The target is an anti-anti-sigma factor from Nonomuraea: MTSYGDSPASTPEPGSCEYVVAVLYLDDHLRITYTPRPSSAAVRLIGELDAANHRAAADTLRRAGRDDDPLVIDCEHLDFVDVAGLRMLIDLCRDGRARIANPPAQLLRLLHLVGLALP

The starting binder, a nanobody, is: QLQLVESGGGLVQAGGSMRLSCAASGSISNSIMGWHRQAPGKQRELVAAILEDLTNYDDSVKGRFTISRDNTKNTVYLQMNSLKVEDTAVYYCARYTGALRDVPDYWGQGTQVTVSS

Structure prediction before any mutation:
């Protein structure tokens, strides 16, 4: 498999741009991108997890998981998630397969509502 | 438009038990459901929440209260055991849609629970 990356070993300058290696999933409402990290695979959820895409998104996230440490799921730009999508994220976290990063405040409060404490 | 109707409240002695019901006018199977309470002069607070089979409770009621649901009856329950005077409040049923909305989109009118010493 050929992958594209443009930031090898150097420490970037402050304010450096984000690096996107691949787009793992794309539809009209949701983009899932791979973002390099030193210790584990990381992805970003950008847009909306809705009734039309949450199953495909779950499959994408399961495939992005590896033998490494838990998948880091960056939710900074997640604008919408339905109940099934929320349950899928909770299950991945409780199974130890994923960790949520940068949840929007509303997502964080919903996770607390149903009893998921983020590290 | 969904309607939520609570029932089962009333007067009970401290140490007693009570079961609240919340009947929904439509399906709740794809919803987060919650019970909240508001004591006189206090803010409304979450008591318990349920997402499918996942449950969560406020620390003040853990081990004493149990939330459950019957999706075939579109009903949510709150079993309250070992009741204390400080459990006295109006209890409200609430629904969350999970659309990154951290406030309920539907509330019941409430049912009074009064615990006497």
């Amino acid at each position: 498999m050929t992958s594209y990356g443009d930031s090898p070993a150097s420490t970037p300058e402050p304010g450096s741009c984000e690096y996107v290696v691949a787009v793992l999933y794309l539809d009209d409402h949701l983009r899932i991108t791979y973002t390099p990290r030193p210790s584990s695979a990381a992805v970003r959820l950008i847009g909306e997890l809705d009734a039309a895409n949450h199953r495909a998104a779950a499959d994408t996230l399961r495939r992005a998981g590896r033998d490494d440490d838990p998948l880091v799921i960056d939710c900074e730009h997640l604008d919408f998630v339905d109940v099934a999508g929320l349950r899928m994220l909770i299950d991945l976290c409780r199974d130890g397969r994923a960790r949520i990063a940068n949840p929007p405040a509303q997502l964080l409060r919903l996770l607390h509502l149903v009893g998921l404490a983020l590290p | 438009q969904l309607q939520l109707v609570e029932s089962g409240g009333g007067l009970v002695q401290a140490g007693g038990s009570m079961r609240l019901s919340c009947a929904a006018s439509g399906s709740i199977s794809n919803s987060i459901m919650g019970w909240h309470r508001q004591a006189p002069g206090k803010q409304r607070e979450l008591v318990a929440a349920i997402l499918e089979d996942l449950t969560n409770y406020d620390d003040s009621v853990k081990g004493r209260f149990t939330i459950s649901r019957d999706n075939t009856k579109n009903t949510v329950y709150l079993q309250m055991n070992s009741l204390k005077v400080e459990d006295t409040a109006v209890y409200y049923c609430a629904r969350y849609t999970g659309a990154l909305r951290d406030v309920p989109d539907y509330w019941g009118q409430g049912t009074q629970v009064t615990v006497s010493s």

The site comprises a target loop, L78 to D82, and helical stretches spanning V83 to R94 and Q106 to V114. Initially, the binder's CDR2 lies against target R87, L113 and V114, while its CDR3 reaches the loop. Numbering is sequential along each chain and follows no antibody scheme.

All structures and outcomes here are computed rather than measured. Each design is made from, and compared with, the best so far, called the reference.

## Design 1

Problem: What follows from changing the starting nanobody's N to E at position 30, N to A at 56 and R to F at 101?

Solution: The design is expected to be a much weaker binder. Binder N30 and R101 only graze the target, whereas N56 hydrogen-bonds to the backbone of target H112 and L113. Losing that amide is a plausible cause, but the new complex cannot be modelled reliably.

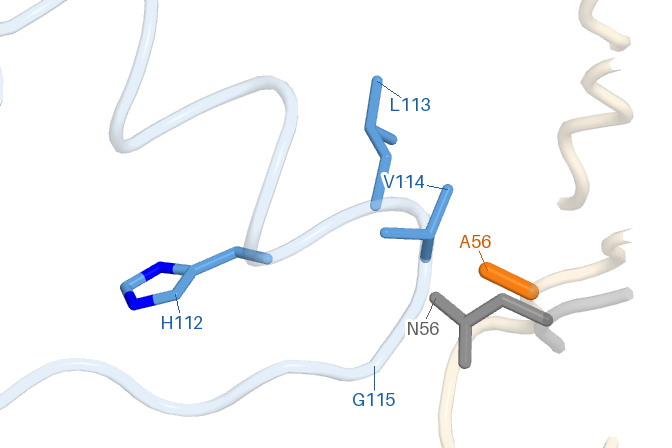
N to A at position 56 near target H112, L113, V114 and G115, with the old side chain gray, the new one orange and target residues blue. In every panel, a dashed line is a polar contact in that particular model; the discussion ignores those that don't recur across predictions.

## Design 2

Problem: How do G to L at position 98 and V to P at 103 fare?

Solution: A stronger binder is expected, and this becomes the reference. Where glycine merely brushes the surface, L98 rests against target F80 and D82 and forms a backbone hydrogen bond with target V81. Neighbouring contacts shift too, with binder Y96 gaining target L110. Neither residue at 103 makes lasting contact, so leucine anchoring CDR3 to the loop is the likelier explanation.

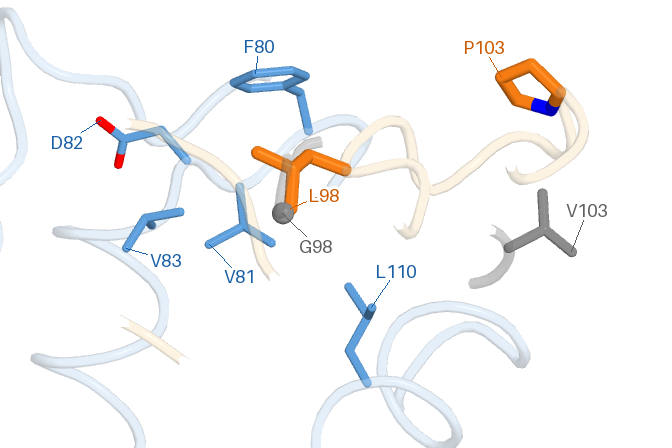
G to L at position 98 and V to P at 103, with target F80, V81 and D82.

## Design 3

Problem: What comes of E to L at position 52, P to T at 103 and P to Y at 104?

Solution: This is expected to be a stronger binder, so all three replacements carry forward. Position 52 trades its salt bridge with target R87 for packing against it, and still touches target V83. Leucine may suit the valine and the arginine's hydrocarbon stem, while binder D53 continues to pair with the charge. Binder positions 103 and 104 make little or no contact, though they could affect loop shape.

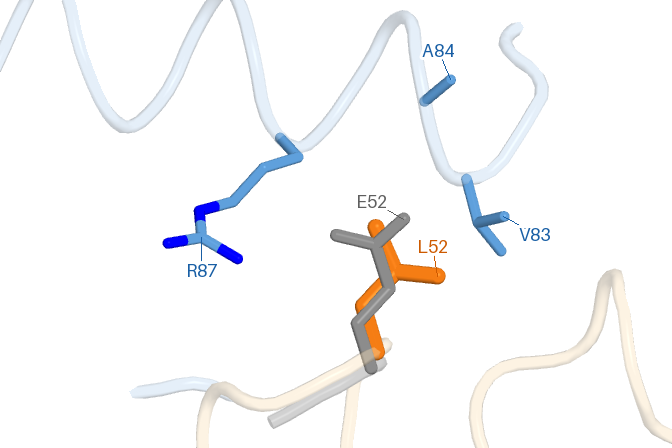
E to L at position 52 beside target V83, A84 and R87.

## Design 4

Problem: What happens with L to I at position 54, A to R at 99 and T to D at 103?

Solution: Expected binding is about the same, and the reference stays. Isoleucine covers target R87 and I90 as leucine does, and position 103 remains peripheral. R99 adds a salt bridge to target E48 and contact with F80, perhaps offset by binder L51 losing target R87.

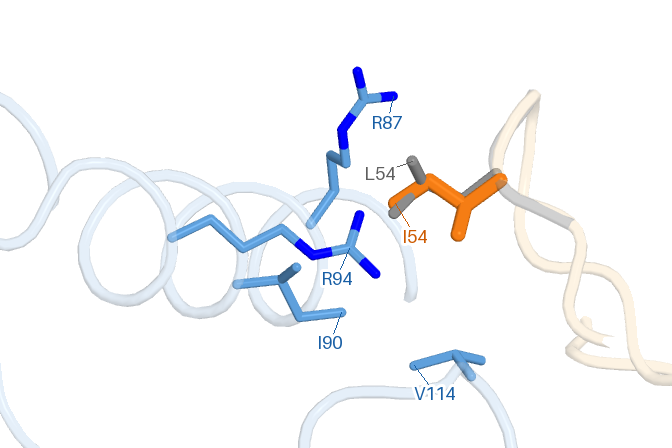
L to I at position 54 near target R87, I90 and R94.

## Design 5

Problem: What is the effect of L to G at position 52 and D to E at 105?

Solution: The pair is expected to make a weaker binder. Glycine loses the packing on target R87 and scarcely reaches V83, while either acid at 105 pairs with target R109. The missing leucine side chain is therefore the likelier cause.

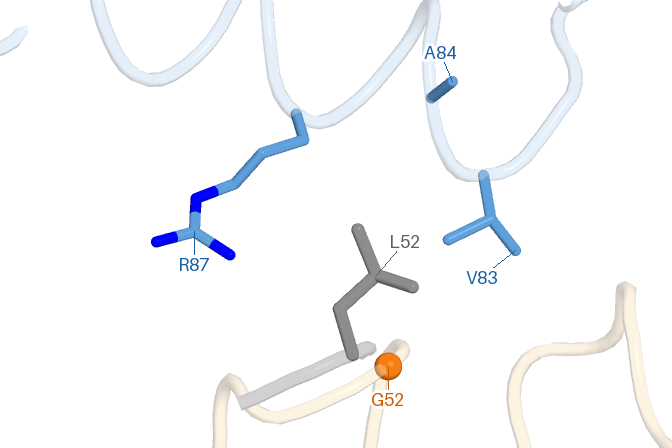
L to G at position 52 beside target V83 and R87.

## Design 6

Problem: How does a design with N to I at position 30, N to Y at 56 and L to R at 100 compare?

Solution: A much weaker binder is expected. The asparagines' hydrogen bonds to the backbone of target V83 and L113 disappear. Binder L100 sits in a largely hydrophobic pocket that includes target L78, F80, V81 and L107; arginine abandons most of it for polar contacts with target E76 and D79. These probably cannot repay the lost packing and hydrogen bonds.

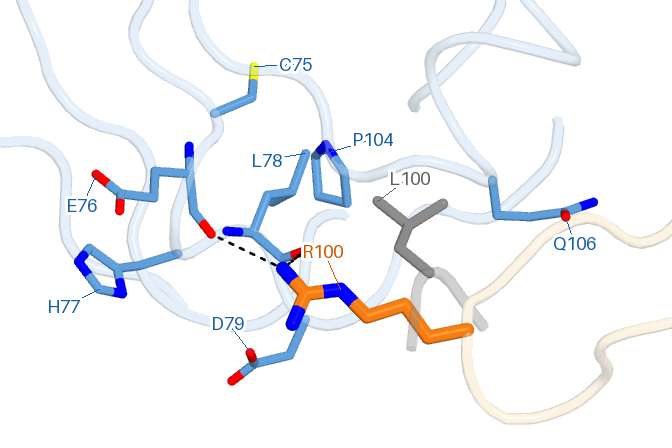
L to R at position 100 near target E76, D79 and P104.

## Design 7

Problem: What do A to N at position 99 and T to P at 103 do?

Solution: They leave predicted binding essentially unchanged and are not adopted here. Like alanine, N99 only skims target D79, F80 and Q106. Binder P103 settles against target Q106, and R101 against target D79, without evident benefit.

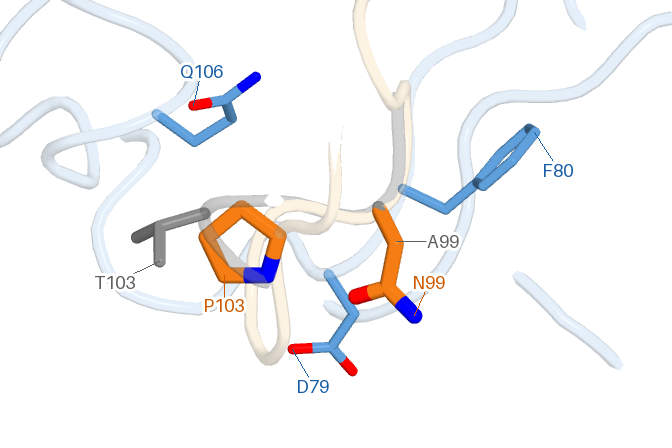
A to N at position 99 and T to P at 103, with target D79, F80 and Q106.

## Design 8

Problem: What follows from D to Q at position 53, N to H at 56 and L to N at 100?

Solution: The result is expected to be a much weaker binder. Neutral Q53 loses the salt bridge to target R87, and H56 loses the hydrogen bond to target L113. Polar N100 bonds to the target loop's backbone but gives up F80, V81 and L107. Any of these losses could contribute.

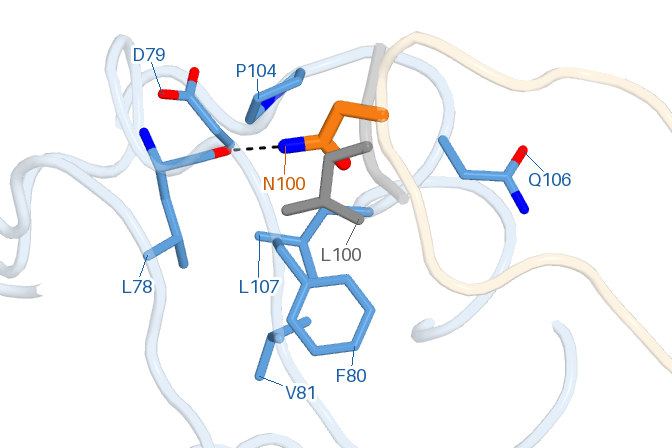
L to N at position 100 among target L78, F80, V81 and L107.

## Design 9

Problem: How do S to G at position 29, L to Y at 100 and R to T at 101 fare?

Solution: This design is expected to be a weaker binder. Y100 loses target L78 and V81 and the backbone bond to D79, suggesting that the ring fits the pocket poorly. T101 also gives up arginine's salt bridge to target D79 and hydrogen bond to E76. Position 29 has little contact to lose.

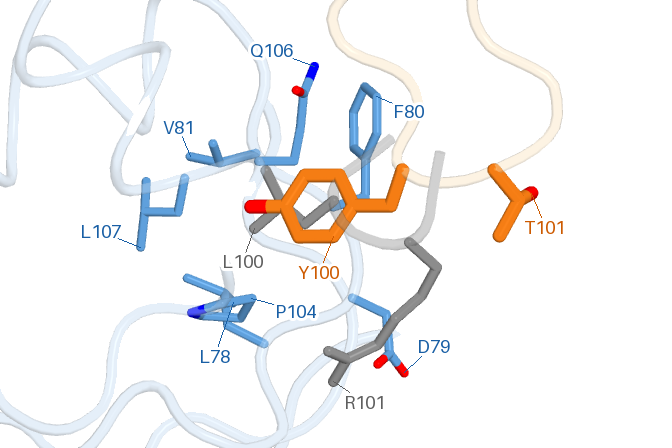
L to Y at position 100 and R to T at 101, with target L78, D79 and V81.

## Design 10

Problem: What results from T to S at position 97 and A to N at 99?

Solution: The binder is expected to be neither stronger nor weaker, so the reference holds. Serine keeps the backbone hydrogen bond to target Q106 but, lacking threonine's methyl group, no longer packs there. N99 again stays at the margin.

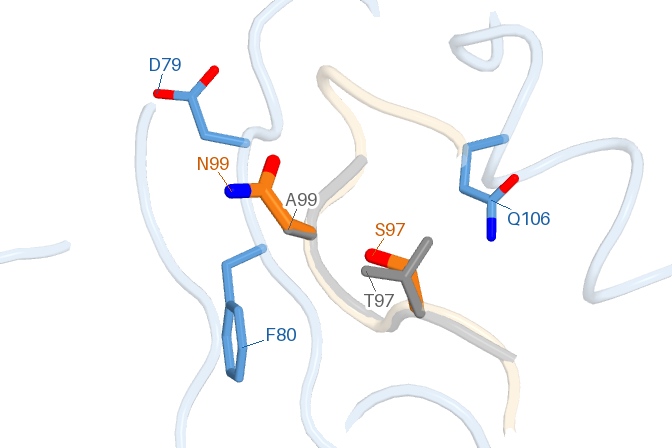
T to S at position 97 and A to N at 99, with target D79, F80 and Q106.

## Design 11

Problem: What happens with L to N at position 51 and D to T at 105?

Solution: Binding is expected to stay comparable, and neither replacement is kept. N51 exchanges leucine's packing on target L86, R87 and V114 for contact with V83 and a hydrogen bond to its backbone. T105 holds target R109 by a hydrogen bond instead of a salt bridge. The new interactions may roughly compensate for the old.

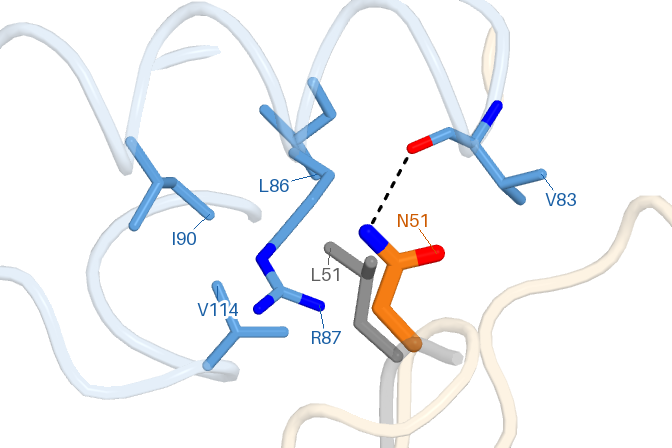
L to N at position 51 near target V83, L86, R87 and V114.

## Design 12

Problem: What is the effect of D to E at position 53 and Y to L at 96?

Solution: A weaker binder is expected. E53 still pairs with target R87, and L96 still meets target L110 and L113, so the contacts do not explain the decline. Tyrosine's broad ring or aspartate's shorter reach may simply fit better.

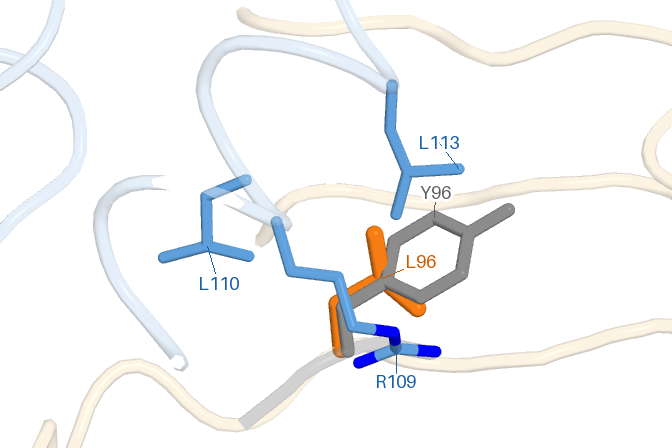
Y to L at position 96 beside target R109, L110 and L113.

## Design 13

Problem: What comes of L to W at position 54, L to M at 98 and R to L at 101?

Solution: Together they are expected to give a weaker binder. W54 extends to target R94, and M98 to target V83 and L110, but L101 loses the salt bridge to target D79 and the hydrogen bond to E76. The added packing may be worth less than those polar interactions.

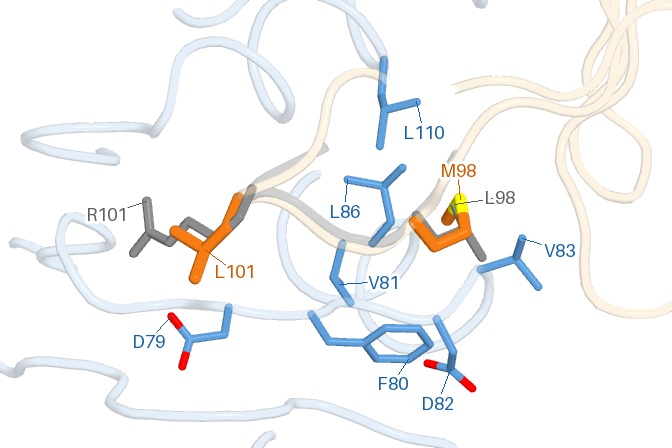
L to M at position 98 and R to L at 101, with target D79, V83 and L110.

## Design 14

Problem: How does a design with Y to V at position 96, L to F at 98 and D to G at 102 compare?

Solution: It is expected to be a much weaker binder. F98 still lies along the target loop but lacks leucine's backbone bond to V81. V96 retains target L110 and L113 with a smaller side chain, and G102, which makes no lasting contact, may loosen CDR3. Their contributions cannot be separated.

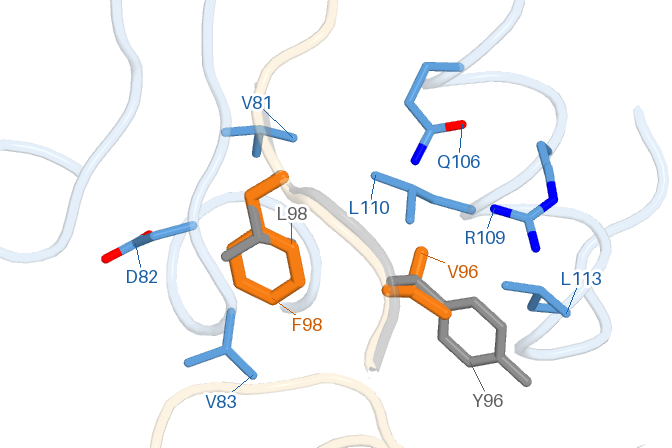
L to F at position 98 and Y to V at 96, with target V81, L110 and L113.

## Design 15

Problem: What do S to Y at position 31, I to T at 32 and D to Y at 53 do?

Solution: They are expected to make a far weaker binder. Positions 31 and 32 touch the target only lightly before and after. The clearest change is Y53 losing the salt bridge to target R87, which suggests that negative charge matters here.

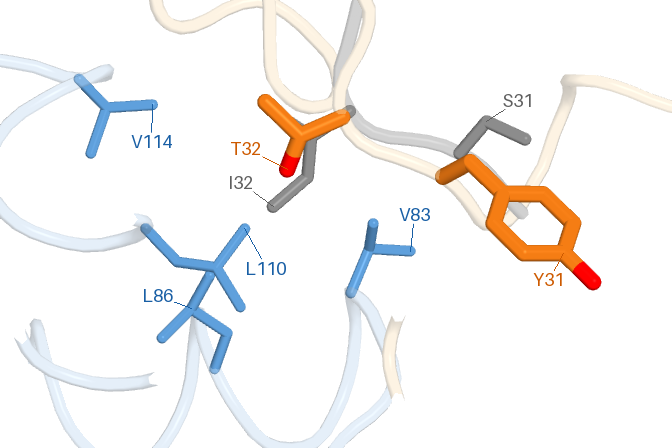
I to T at position 32 and S to Y at 31, with target V83, L86, L110 and V114.

## Design 16

Problem: What results from Y to P at position 96 and L to Y at 100?

Solution: The expectation is a much weaker binder. Y100 again loses target V81 and the backbone bond to D79, and binder L98 loses its backbone bond to target V81. Proline still touches target L110 and L113, but may distort CDR3 and compound a poor fit at 100.

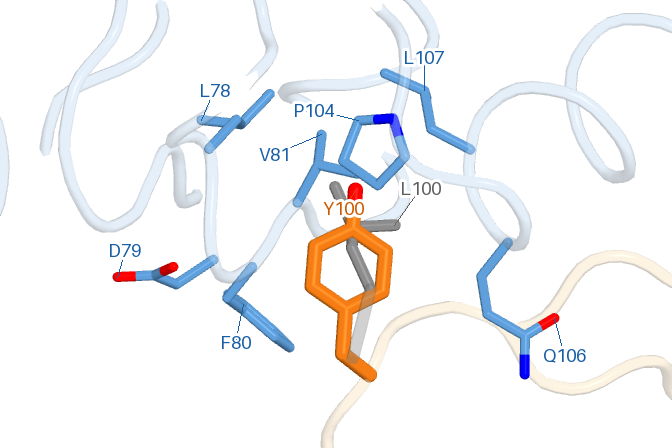
L to Y at position 100 among target D79, F80, V81 and L107.

## Design 17

Problem: How do T to S at position 97, A to N at 99 and T to P at 103 fare?

Solution: This design is expected to be a stronger binder and becomes the reference. S97 keeps its backbone bond to target Q106 while P103 takes over the packing there. N99 stays peripheral, and binder R101 settles against target D79. Designs 7 and 10 each contain part of this set without gaining, so the benefit seems to need the combination, perhaps through loop shape.

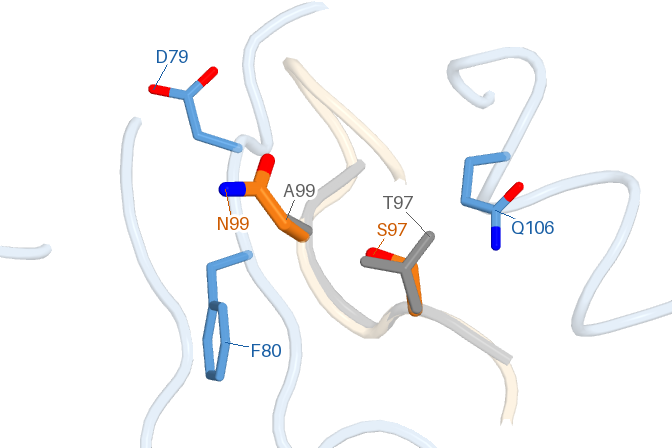
T to S at position 97 and A to N at 99, near target D79, F80 and Q106.

## Design 18

Problem: What follows from L to N at position 51, Y to F at 96 and L to I at 98?

Solution: A far weaker binder is expected. N51 again trades hydrophobic packing for a bond to target V83, F96 loses target L110, and I98 shifts from target F80 to V81. Since design 11 tolerates N51, suspicion falls on the CDR3 replacements, conservative as they look.

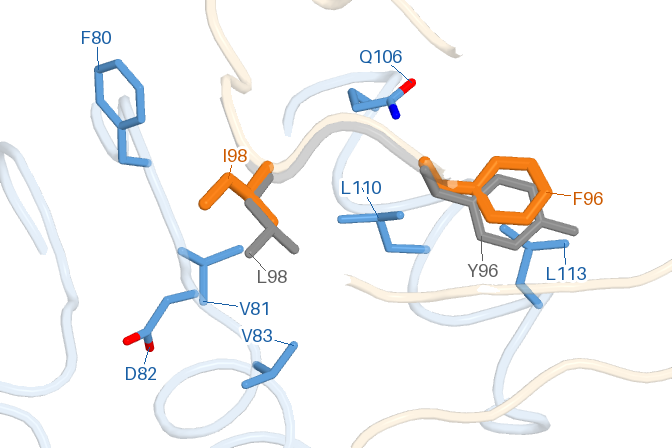
L to I at position 98 and Y to F at 96, with target F80, V81, L110 and L113.

## Design 19

Problem: What happens with L to W at position 51 and L to F at 100?

Solution: This is expected to be a much weaker binder. W51 reaches further, to target I90 and L116, but binder A49 and N56 stop packing against target L113, and binder L54 leaves target R87. F100 loses target F80. The larger rings may push their neighbours out of place.

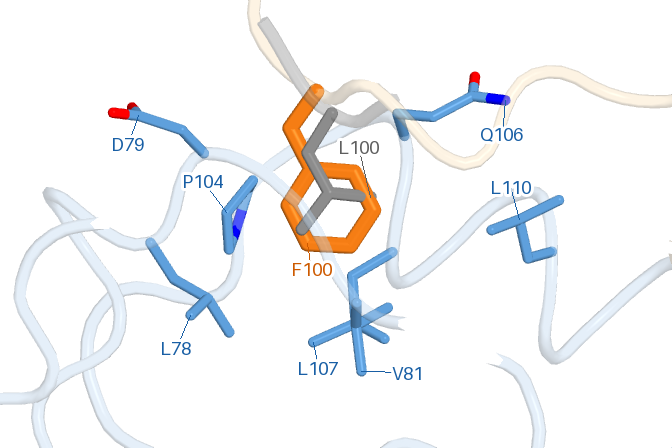
L to F at position 100 among target L78, V81, P104 and L107.

## What the target wants

Design 17 is the best overall and is expected to be a much stronger binder than the start. It carries L52, S97, L98, N99, P103 and Y104.

Its sequence is: QLQLVESGGGLVQAGGSMRLSCAASGSISNSIMGWHRQAPGKQRELVAAILLDLTNYDDSVKGRFTISRDNTKNTVYLQMNSLKVEDTAVYYCARYSLNLRDPYDYWGQGTQVTVSS

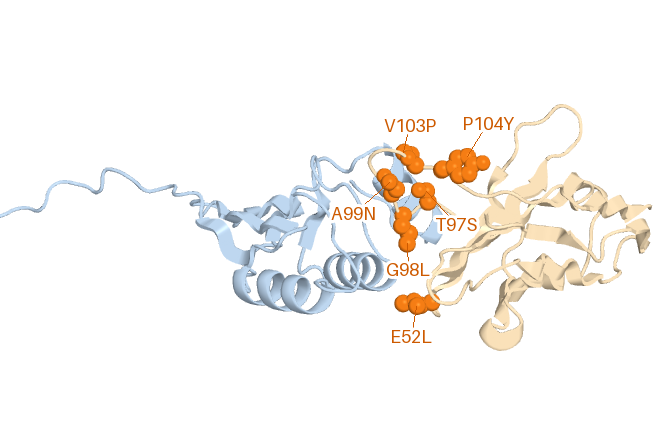
The final complex, with the target pale blue, the binder pale orange and side chains that differ from the start as orange spheres.

The predictions favor a CDR3 that pairs its backbone with target D79 and V81, with leucine at 98 against the loop and leucine at 100 in the hydrophobic pocket. Alongside these, they favor tyrosine at 96 over target L110 and L113, and arginine at 101 opposite target D79. Serine, asparagine and proline at 97, 99 and 103 are favored as a set.

In CDR2, they favor aliphatic side chains at 52 and 54 around target V83, R87 and I90, aspartate at 53 to pair with target R87, and asparagine at 56 to bond with the backbone of target L113.

Because replacements come in groups, these preferences remain inferences. The predictions argue against aromatic or polar residues at 100, glycine at 52, tryptophan at 51, and removing the charges at 53 and 101 or the amide at 56. Even close substitutes at 96 and 98 appear only in designs expected to bind more weakly, so fit seems to matter more here than added bulk.